# Edits to a minibinder against an archaeal dephospho-CoA kinase

The target was an archaeal GTP-dependent dephospho-CoA kinase.

Target sequence: MTSFRPSQSDLVRMKTPLGKLITGAPIETMPKLKVHVQKTKPAKVTTVGDVVSRETLTAGIPVNLRIVDQLTLRKQISQLEIKAERIYRVSNPAGVITKEAWDTIKRAVQDNEAVIYVEGEEDLLAIPAILESPDSAIVVYGQPSQGIVVVTASPDMKTEVRKMVNRMTEE

Starting binder: QNNDIDDDPEVDALAKGFVEFIKKLDKEGKVNYKYLPLEMIWPLFDEWLEENPEYLELYKKVQ

Predicted complex (target, then binder):
């Protein structure tokens, strides 16, 4: 029943990083991310997007949940395979966060090693990933042409992200 | 407590030091910085730490 649809102004706001932007190519971003994860030992690490999910896999960074589009599954047949103990499949049309996708993320963040294959668009799913993760978790997503965004799912960050969701249209 | 990736000078120093190492190898013709394969990051990171004891000590402290 309840899906969330950002307004046009919400979508514009979301083009600004939700967390800390680490600029550069993977040689610049992946060592910084790995050392950060090793030092802070977040309760969970979630990646959103096929590029960052593959970059972290290749760089050997432990990730508990990968949220990627369904085309990534088909590409895995040729080379790299994302191995997970739990595999979820959801539909999430562009421009919305469906209840199905949100509930699946809530479930999957509890797993030690999971992947969600999204039919549609996964970009907005960083939002429920932040809100449903433990307070010491991180959510990482790509910022096209710039690098990666690293979000600590702290109580303060969750408060700010909840305000964004509260301004969205419920459908 | 502040666990933000940008607010950690030790993590930043390690990341910058590694990038400078790769840039040095690039200037020496031993790697191509622009087209470095992703799977080479950690072998080169380990090599860098082995050759640079000050960074190895910093790395151990942030673990």
């Amino acid at each position: 029943m309840t899906s969330f649809r950002p307004s046009q102004s919400d979508l514009v706001r979301m083009k600004t990083p939700l967390g800390k932007l680490i600029t550069g190519a993977p040689i610049e971003t992946m060592p910084k991310l790995k050392v950060h994860v090793q030092k802070t030992k977040p309760a969970k690490v979630t990646t959103v997007g096929d590029v960052v999910s593959r970059e972290t896999l290749t760089a050997g960074i432990p990730v508990n949940l990968r949220i990627v589009d369904q085309l990534t599954l088909r590409k895995q047949i040729s080379q790299l395979e994302i191995k997970a103990e739990r595999i979820y499949r959801v539909s999430n049309p562009a421009g919305v966060i469906t209840k199905e996708a949100w509930d699946t993320i809530k479930r999957a963040v509890q797993d030690n090693e999971a992947v969600i294959y999204v039919e549609g668009e996964e970009d907005l799913l960083a939002i429920p990933a932040i809100l449903e993760s433990p307070d010491s978790a991180i959510v990482v997503y790509g910022q096209p042409s710039q690098g990666i965004v690293v979000v600590t799912a702290s109580p303060d960050m969750k408060t700010e992200v909840r305000k964004m969701v509260n301004r969205m249209t419920e459908e | 407590q502040n666990n933000d990736i940008d607010d950690d000078p030790e993590v930043d120093a390690l990341a910058k030091g590694f990038v400078e190492f790769i840039k040095k190898l690039d200037k020496e013709g031993k790697v191509n910085y622009k087209y470095l394969p992703l799977e080479m990051i950690w072998p080169l990171f380990d090599e860098w730490l082995e050759e640079n004891p000050e960074y190895l000590e910093l790395y151990k402290k942030v673990q």

All structures and outcomes below were predicted by computation and assessed at the binding interface; none was measured.

Mutant 1. Leu14 to Tyr with Tyr33 to Trp was computed to be strongly unfavorable. In the starting binder, Leu14 in helix 1 grazed target Val35, while loop residue Tyr33 lay against target Ile27 and hydrogen-bonded to Glu28. The mutant could not be placed reliably. Added bulk or loss of the tyrosine hydroxyl may have been responsible.

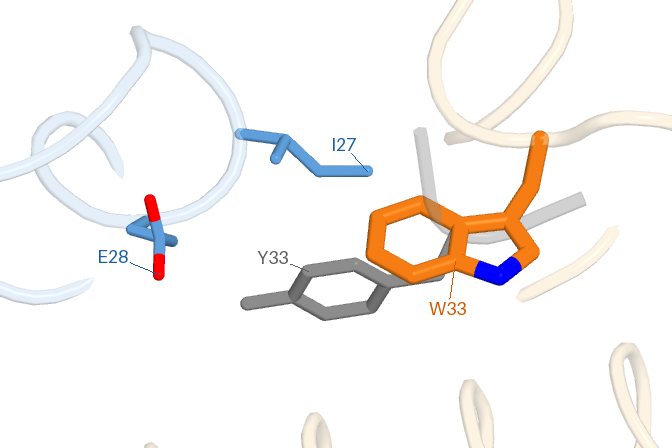
Tyr33 to Trp near target Ile27 and Glu28, with the old side chain gray, the new one orange and target residues blue. Here and below, any dashes link polar atoms that lie close in one sampled model; the description keeps to bonds found in a majority of the models.

Mutant 2. With Leu14 to Ala alone, computed binding went down sharply. No dependable pose emerged, although the leucine had only brushed target Val35. It may have supported the binder's own core, a role for which alanine would be too small.

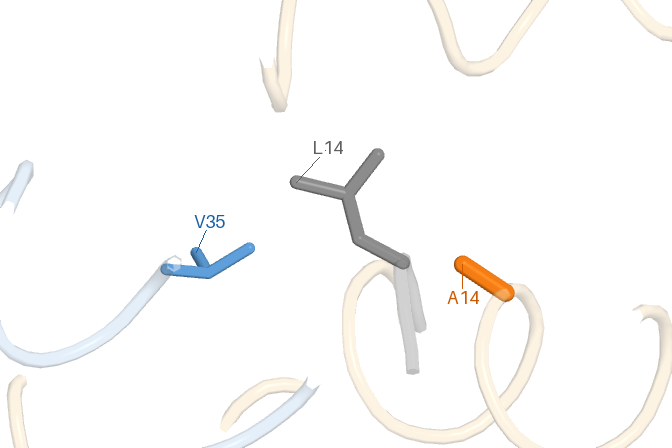
Leu14 to Ala beside target Val35.

Mutant 3. Leu38 to Ile was computed to be favorable and became the incumbent. This helix 2 residue kept its contacts with target Pro26, Glu55 and Thr58 and added Ala59, while binder Asn3 lost its packing against target Thr40. Isoleucine branches closer to the backbone, which perhaps suited this patch while keeping it nonpolar.

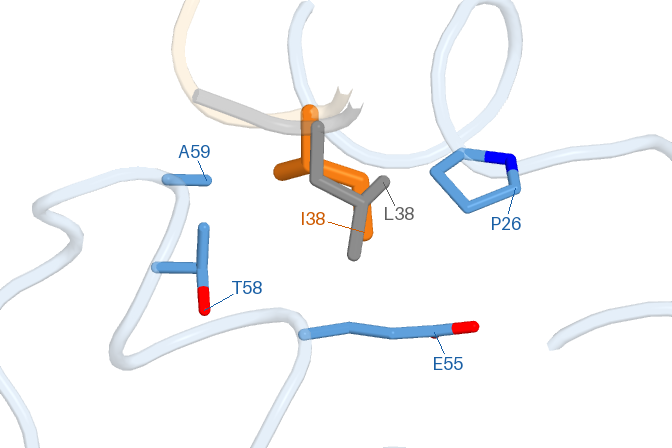
Leu38 to Ile among target Pro26, Glu55, Thr58 and Ala59.

Mutant 4. Tyr55 to Lys and Val62 to Ile, both in helix 3, raised computed binding and were carried forward. Position 55 had no lasting target contact in either form. The longer Ile62 reached target Val35 as well as Lys39, and binder Gln63 gained a backbone hydrogen bond to target Lys41. Fuller nonpolar packing may have helped, but neither edit was tested alone.

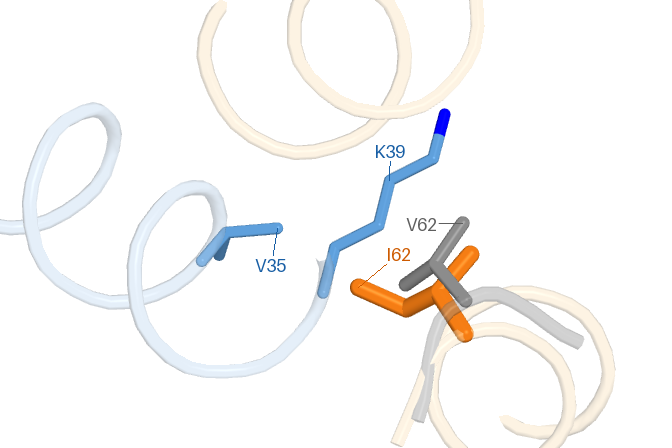
Val62 to Ile beside target Val35 and Lys39.

Mutant 5. Trp48 to Gln was computed to be highly unfavorable. The tryptophan, in helix 2, had made no persistent contact with the target, yet the mutant's placement became uncertain. Interface contacts did not explain this; an effect on the binder's fold was possible.

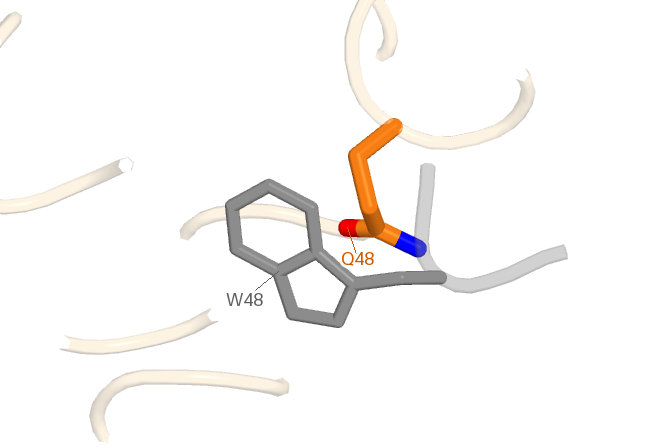
Trp48 to Gln, with the mutant laid onto the earlier pose and no target residue near enough to draw.

Mutant 6. Computed binding went down with Val19 to Arg. Both side chains rested against target Glu28 from helix 1, but the arginine formed no salt bridge despite its opposite charge. Binder Ile62 also lost contact with target Val35, suggesting a small shift across the interface.

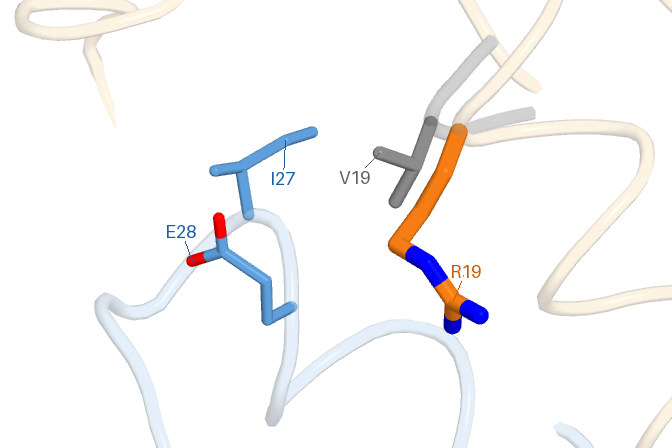
Val19 to Arg near target Ile27 and Glu28.

Mutant 7. Ile41 to Leu with Phe45 to Lys, both in helix 2, left computed binding essentially unchanged, and the incumbent stood. Ile41 had covered target Pro26, Ile27 and Pro31, whereas leucine only skimmed Ile27. Lys45 gave up the phenylalanine's faint contact with target Val35.

Elsewhere, binder Ala15 and Val19 gained contact with target Pro31, and Val19 moved from Glu28 to Ile27. Binder Phe18 left Ile27, and Tyr33 lost its bond to Glu28. These gains and losses apparently balanced.

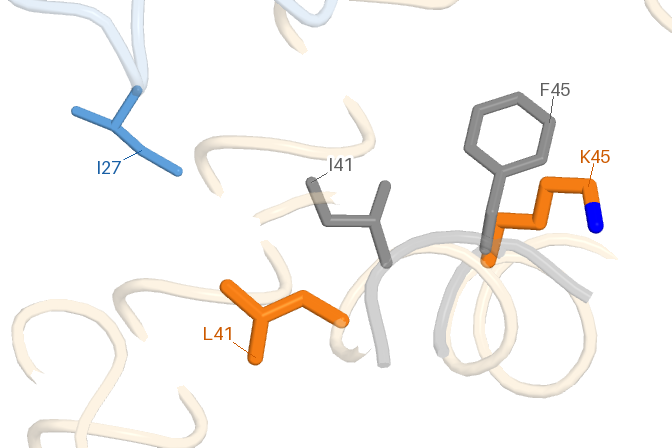
Ile41 to Leu and Phe45 to Lys with target Ile27, the old binder laid onto the new pose.

Mutant 8. Val19 to Met with Phe45 to Gly produced a large drop in computed binding. Val19 had touched target Glu28 and Phe45 had grazed Val35, but the mutant's pose was unresolved. Glycine may have weakened helix 2, though the longer side chain at position 19 could also have contributed.

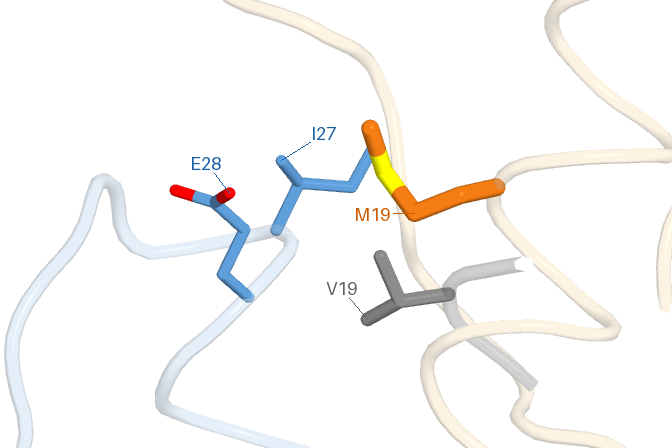
Val19 to Met near target Ile27 and Glu28.

Mutant 9. Tyr59 to Gln was computed to be very unfavorable. From helix 3, the tyrosine had both leaned on target Gln38 and hydrogen-bonded to it. Glutamine made only glancing contact, suggesting that polarity could not replace the ring's reach and surface.

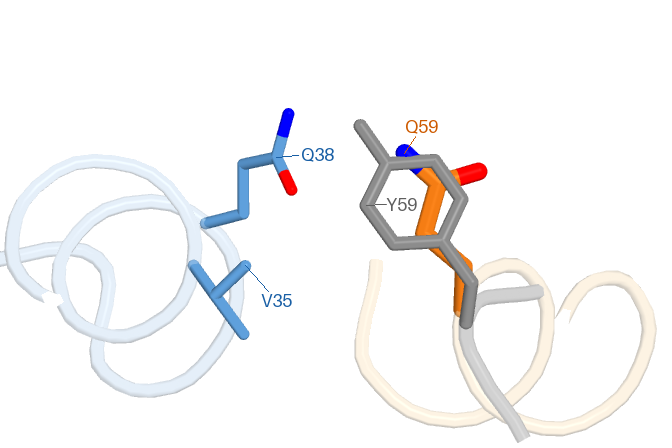
Tyr59 to Gln near target Val35 and Gln38.

Mutant 10. For Gln63 to His, computed binding went down steeply. The binder's last residue exchanged its backbone hydrogen bond to target Lys41 for packing against Gln38. The ring may have repositioned the chain end, although that exchange did not clearly account for so large a loss.

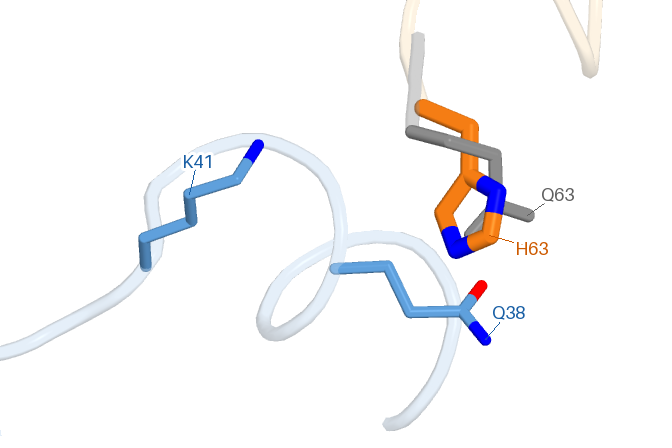
Gln63 to His near target Gln38 and Lys41.

Mutant 11. Asn3 to Ile was computed to be about neutral and was not retained. In the N-terminal loop, asparagine had lightly touched target His36, Thr40 and Thr152; isoleucine was similarly loose against His36 and Lys39. Binder Gln63 lost its backbone bond to target Lys41, so that bond appeared dispensable here.

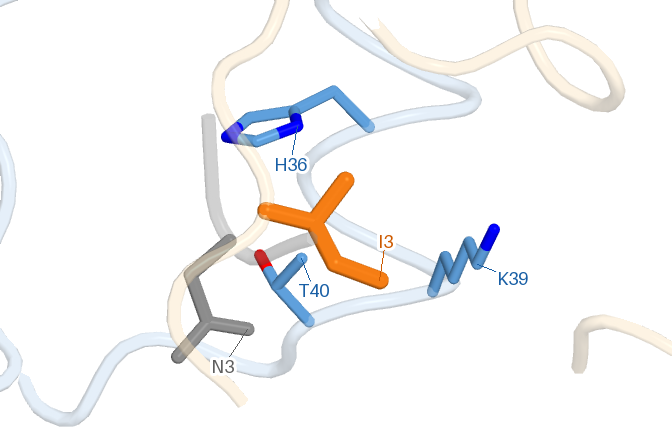
Asn3 to Ile near target His36, Lys39 and Thr40.

Mutant 12. Tyr59 to Thr sent computed binding far down, with no trustworthy pose. Threonine kept a hydroxyl but was probably too short to reproduce the tyrosine's bond and packing with target Gln38. Like mutant 9, this pointed to a need for the long aromatic side chain.

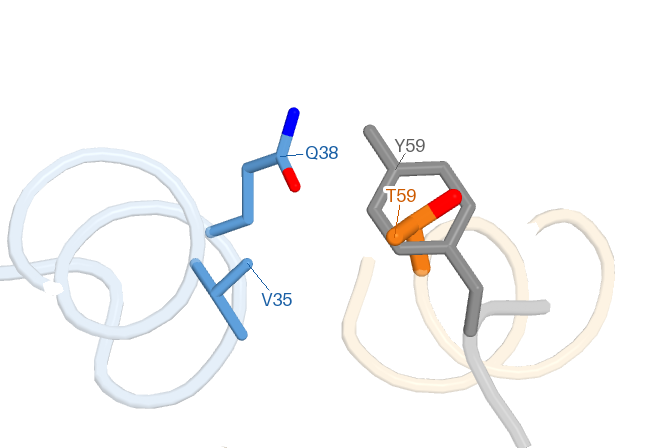
Tyr59 to Thr near target Val35 and Gln38.

Mutant 13. Asn3 to Leu, Ile5 to Leu, Asp6 to Phe and Asp12 to Glu were together computed to be strongly unfavorable. Asn3 had been peripheral, but loop residue Ile5 had nestled among target Lys20, Ile22, Lys32, Leu33, His36 and Val150. Asp6 had lain against target Lys20, and Asp12 in helix 1 had formed a salt bridge with Lys32.

The mutant could not be positioned with confidence. Reshaping the pocket residue or removing an acid near lysines might have been costly, but no single edit could be blamed.

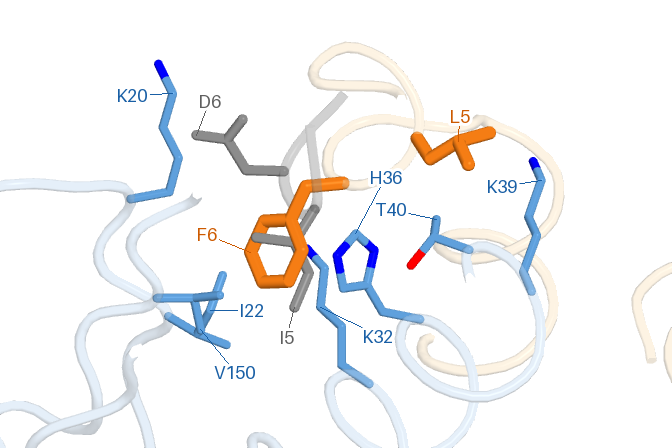
Ile5 to Leu and Asp6 to Phe near target Lys20, Ile22, Lys32, His36 and Val150, with the mutant laid onto the earlier pose.

Mutant 14. Computed binding went down for Lys55 to Phe with Ile62 to Phe. Position 55 stayed off the interface. Phe62 kept target Val35 and Lys39, added Gln38 and formed a backbone hydrogen bond to Lys41, while binder Gln63 lost its own. The extra contact brought no net benefit, perhaps because the ring crowded the chain end or the other edit disturbed helix 3.

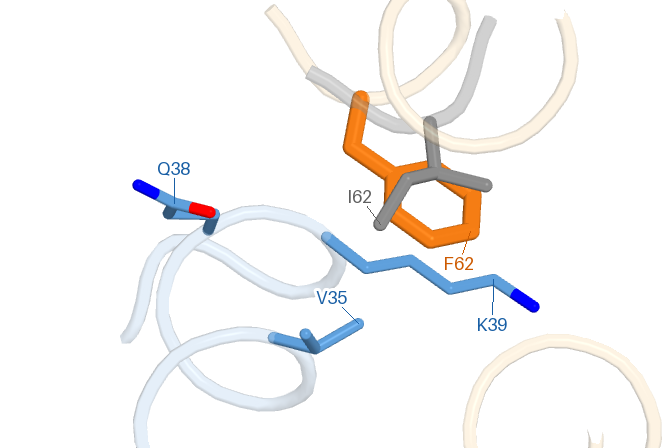
Ile62 to Phe beside target Val35, Gln38 and Lys39.

Mutant 15. Asp6 to Leu with Phe18 to Lys was computed to be markedly unfavorable, and the binding pose became uncertain. Asp6 had adjoined target Lys20, and Phe18 in helix 1 had covered target Ile27 and Pro31. Either removing an acid beside a lysine or placing a charge on a nonpolar patch could have caused the loss.

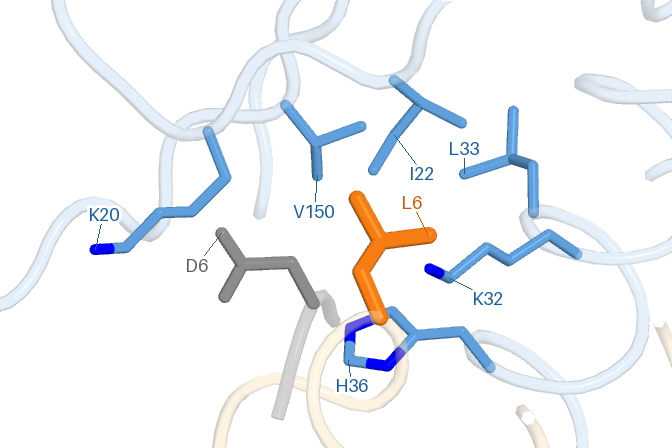
Asp6 to Leu near target Lys20, Ile22 and Lys32, with the mutant laid onto the earlier pose.

Mutant 16. With Asn3 to Leu alone, computed binding went up, giving a new incumbent. Leucine merely brushed target His36 and dropped asparagine's faint contacts with Thr40 and Thr152, so contacts did not explain the gain. Since isoleucine had been neutral, hydrophobicity alone seemed insufficient. This edit was also unlikely to have caused the loss in mutant 13 by itself.

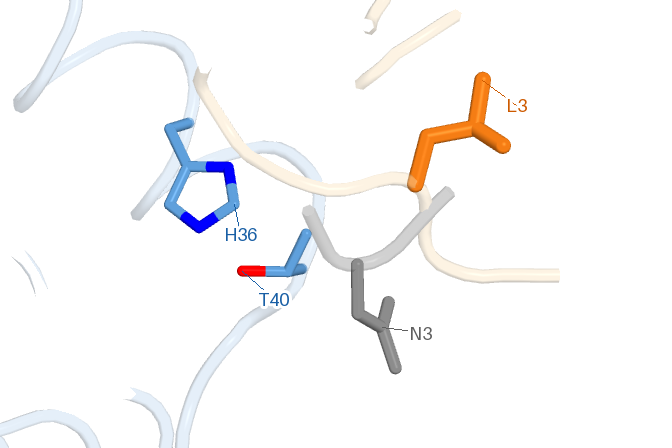
Asn3 to Leu near target His36 and Thr40.

Mutant 17. Leu25 to Lys, Glu39 to Gln, Asp46 to Glu and Trp48 to Gln were jointly computed to be favorable and were kept. Position 25 in helix 1 and positions 46 and 48 in helix 2 had no stable target contacts before or after. Glu39, also in helix 2, had grazed target Thr58; Gln39 formed a backbone-to-backbone hydrogen bond with it and lay against Gly60.

Binder Ala15 gained target Pro31 and Ile38 gained Ile27 and Pro31, while Phe18 left Ile27 and Tyr33 lost both Ile27 and Glu28. Removing the charge at position 39 may have let helix 2 settle closer, but no edit was isolated. Trp48 to Gln, very costly in mutant 5, was tolerated in this combination.

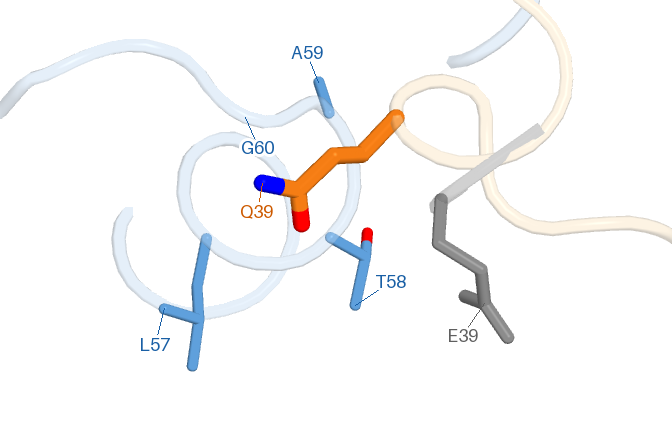
Glu39 to Gln near target Leu57, Thr58, Ala59 and Gly60, with the old binder laid onto the new pose.

Mutant 17 was the best design overall, combining its edits with those of mutants 3, 4 and 16. Its computed binding was far above that of the start, and its interface was predicted with confidence.

Final binder: QNLDIDDDPEVDALAKGFVEFIKKKDKEGKVNYKYLPIQMIWPLFEEQLEENPEKLELYKKIQ

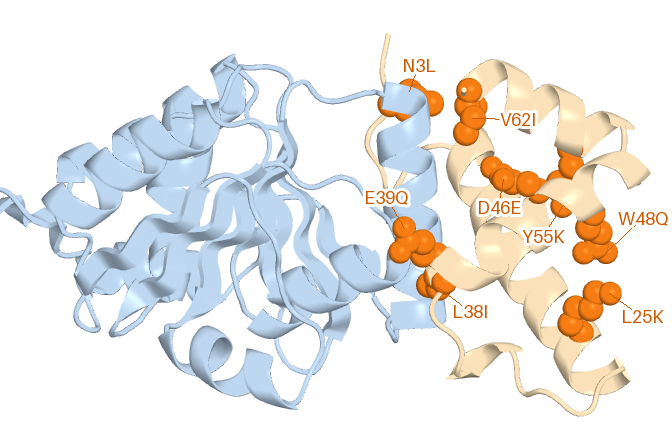
The final complex, with the target pale blue, the binder pale orange and side chains that differ from the start shown as orange spheres.

The predictions favored nonpolar coverage of the target helix around Ile27, Pro31 and Val35, supplied by binder Val11, Leu14, Ala15, Phe18, Ile38 and Trp42. Binder Ile5 filled the pocket by target Ile22, Leu33 and Val150, while Asp4, Asp8, Glu10 and Asp12 paired with target Lys20, Lys32 and Lys39, although none of these acids or Ile5 was edited alone. Single edits supported leucine at binder positions 3 and 14, isoleucine at 38, tyrosine at 59 against target Gln38, and glutamine at 63. Gln39 and Ile62 were favored only within combinations.

The predictions argued against shrinking binder Leu14 or Tyr59, placing arginine at 19 or histidine at 63, and replacing Trp48 with glutamine on its own. Combinations that removed Asp6, charged position 18, put glycine at 45 or enlarged position 62 to phenylalanine were also disfavored.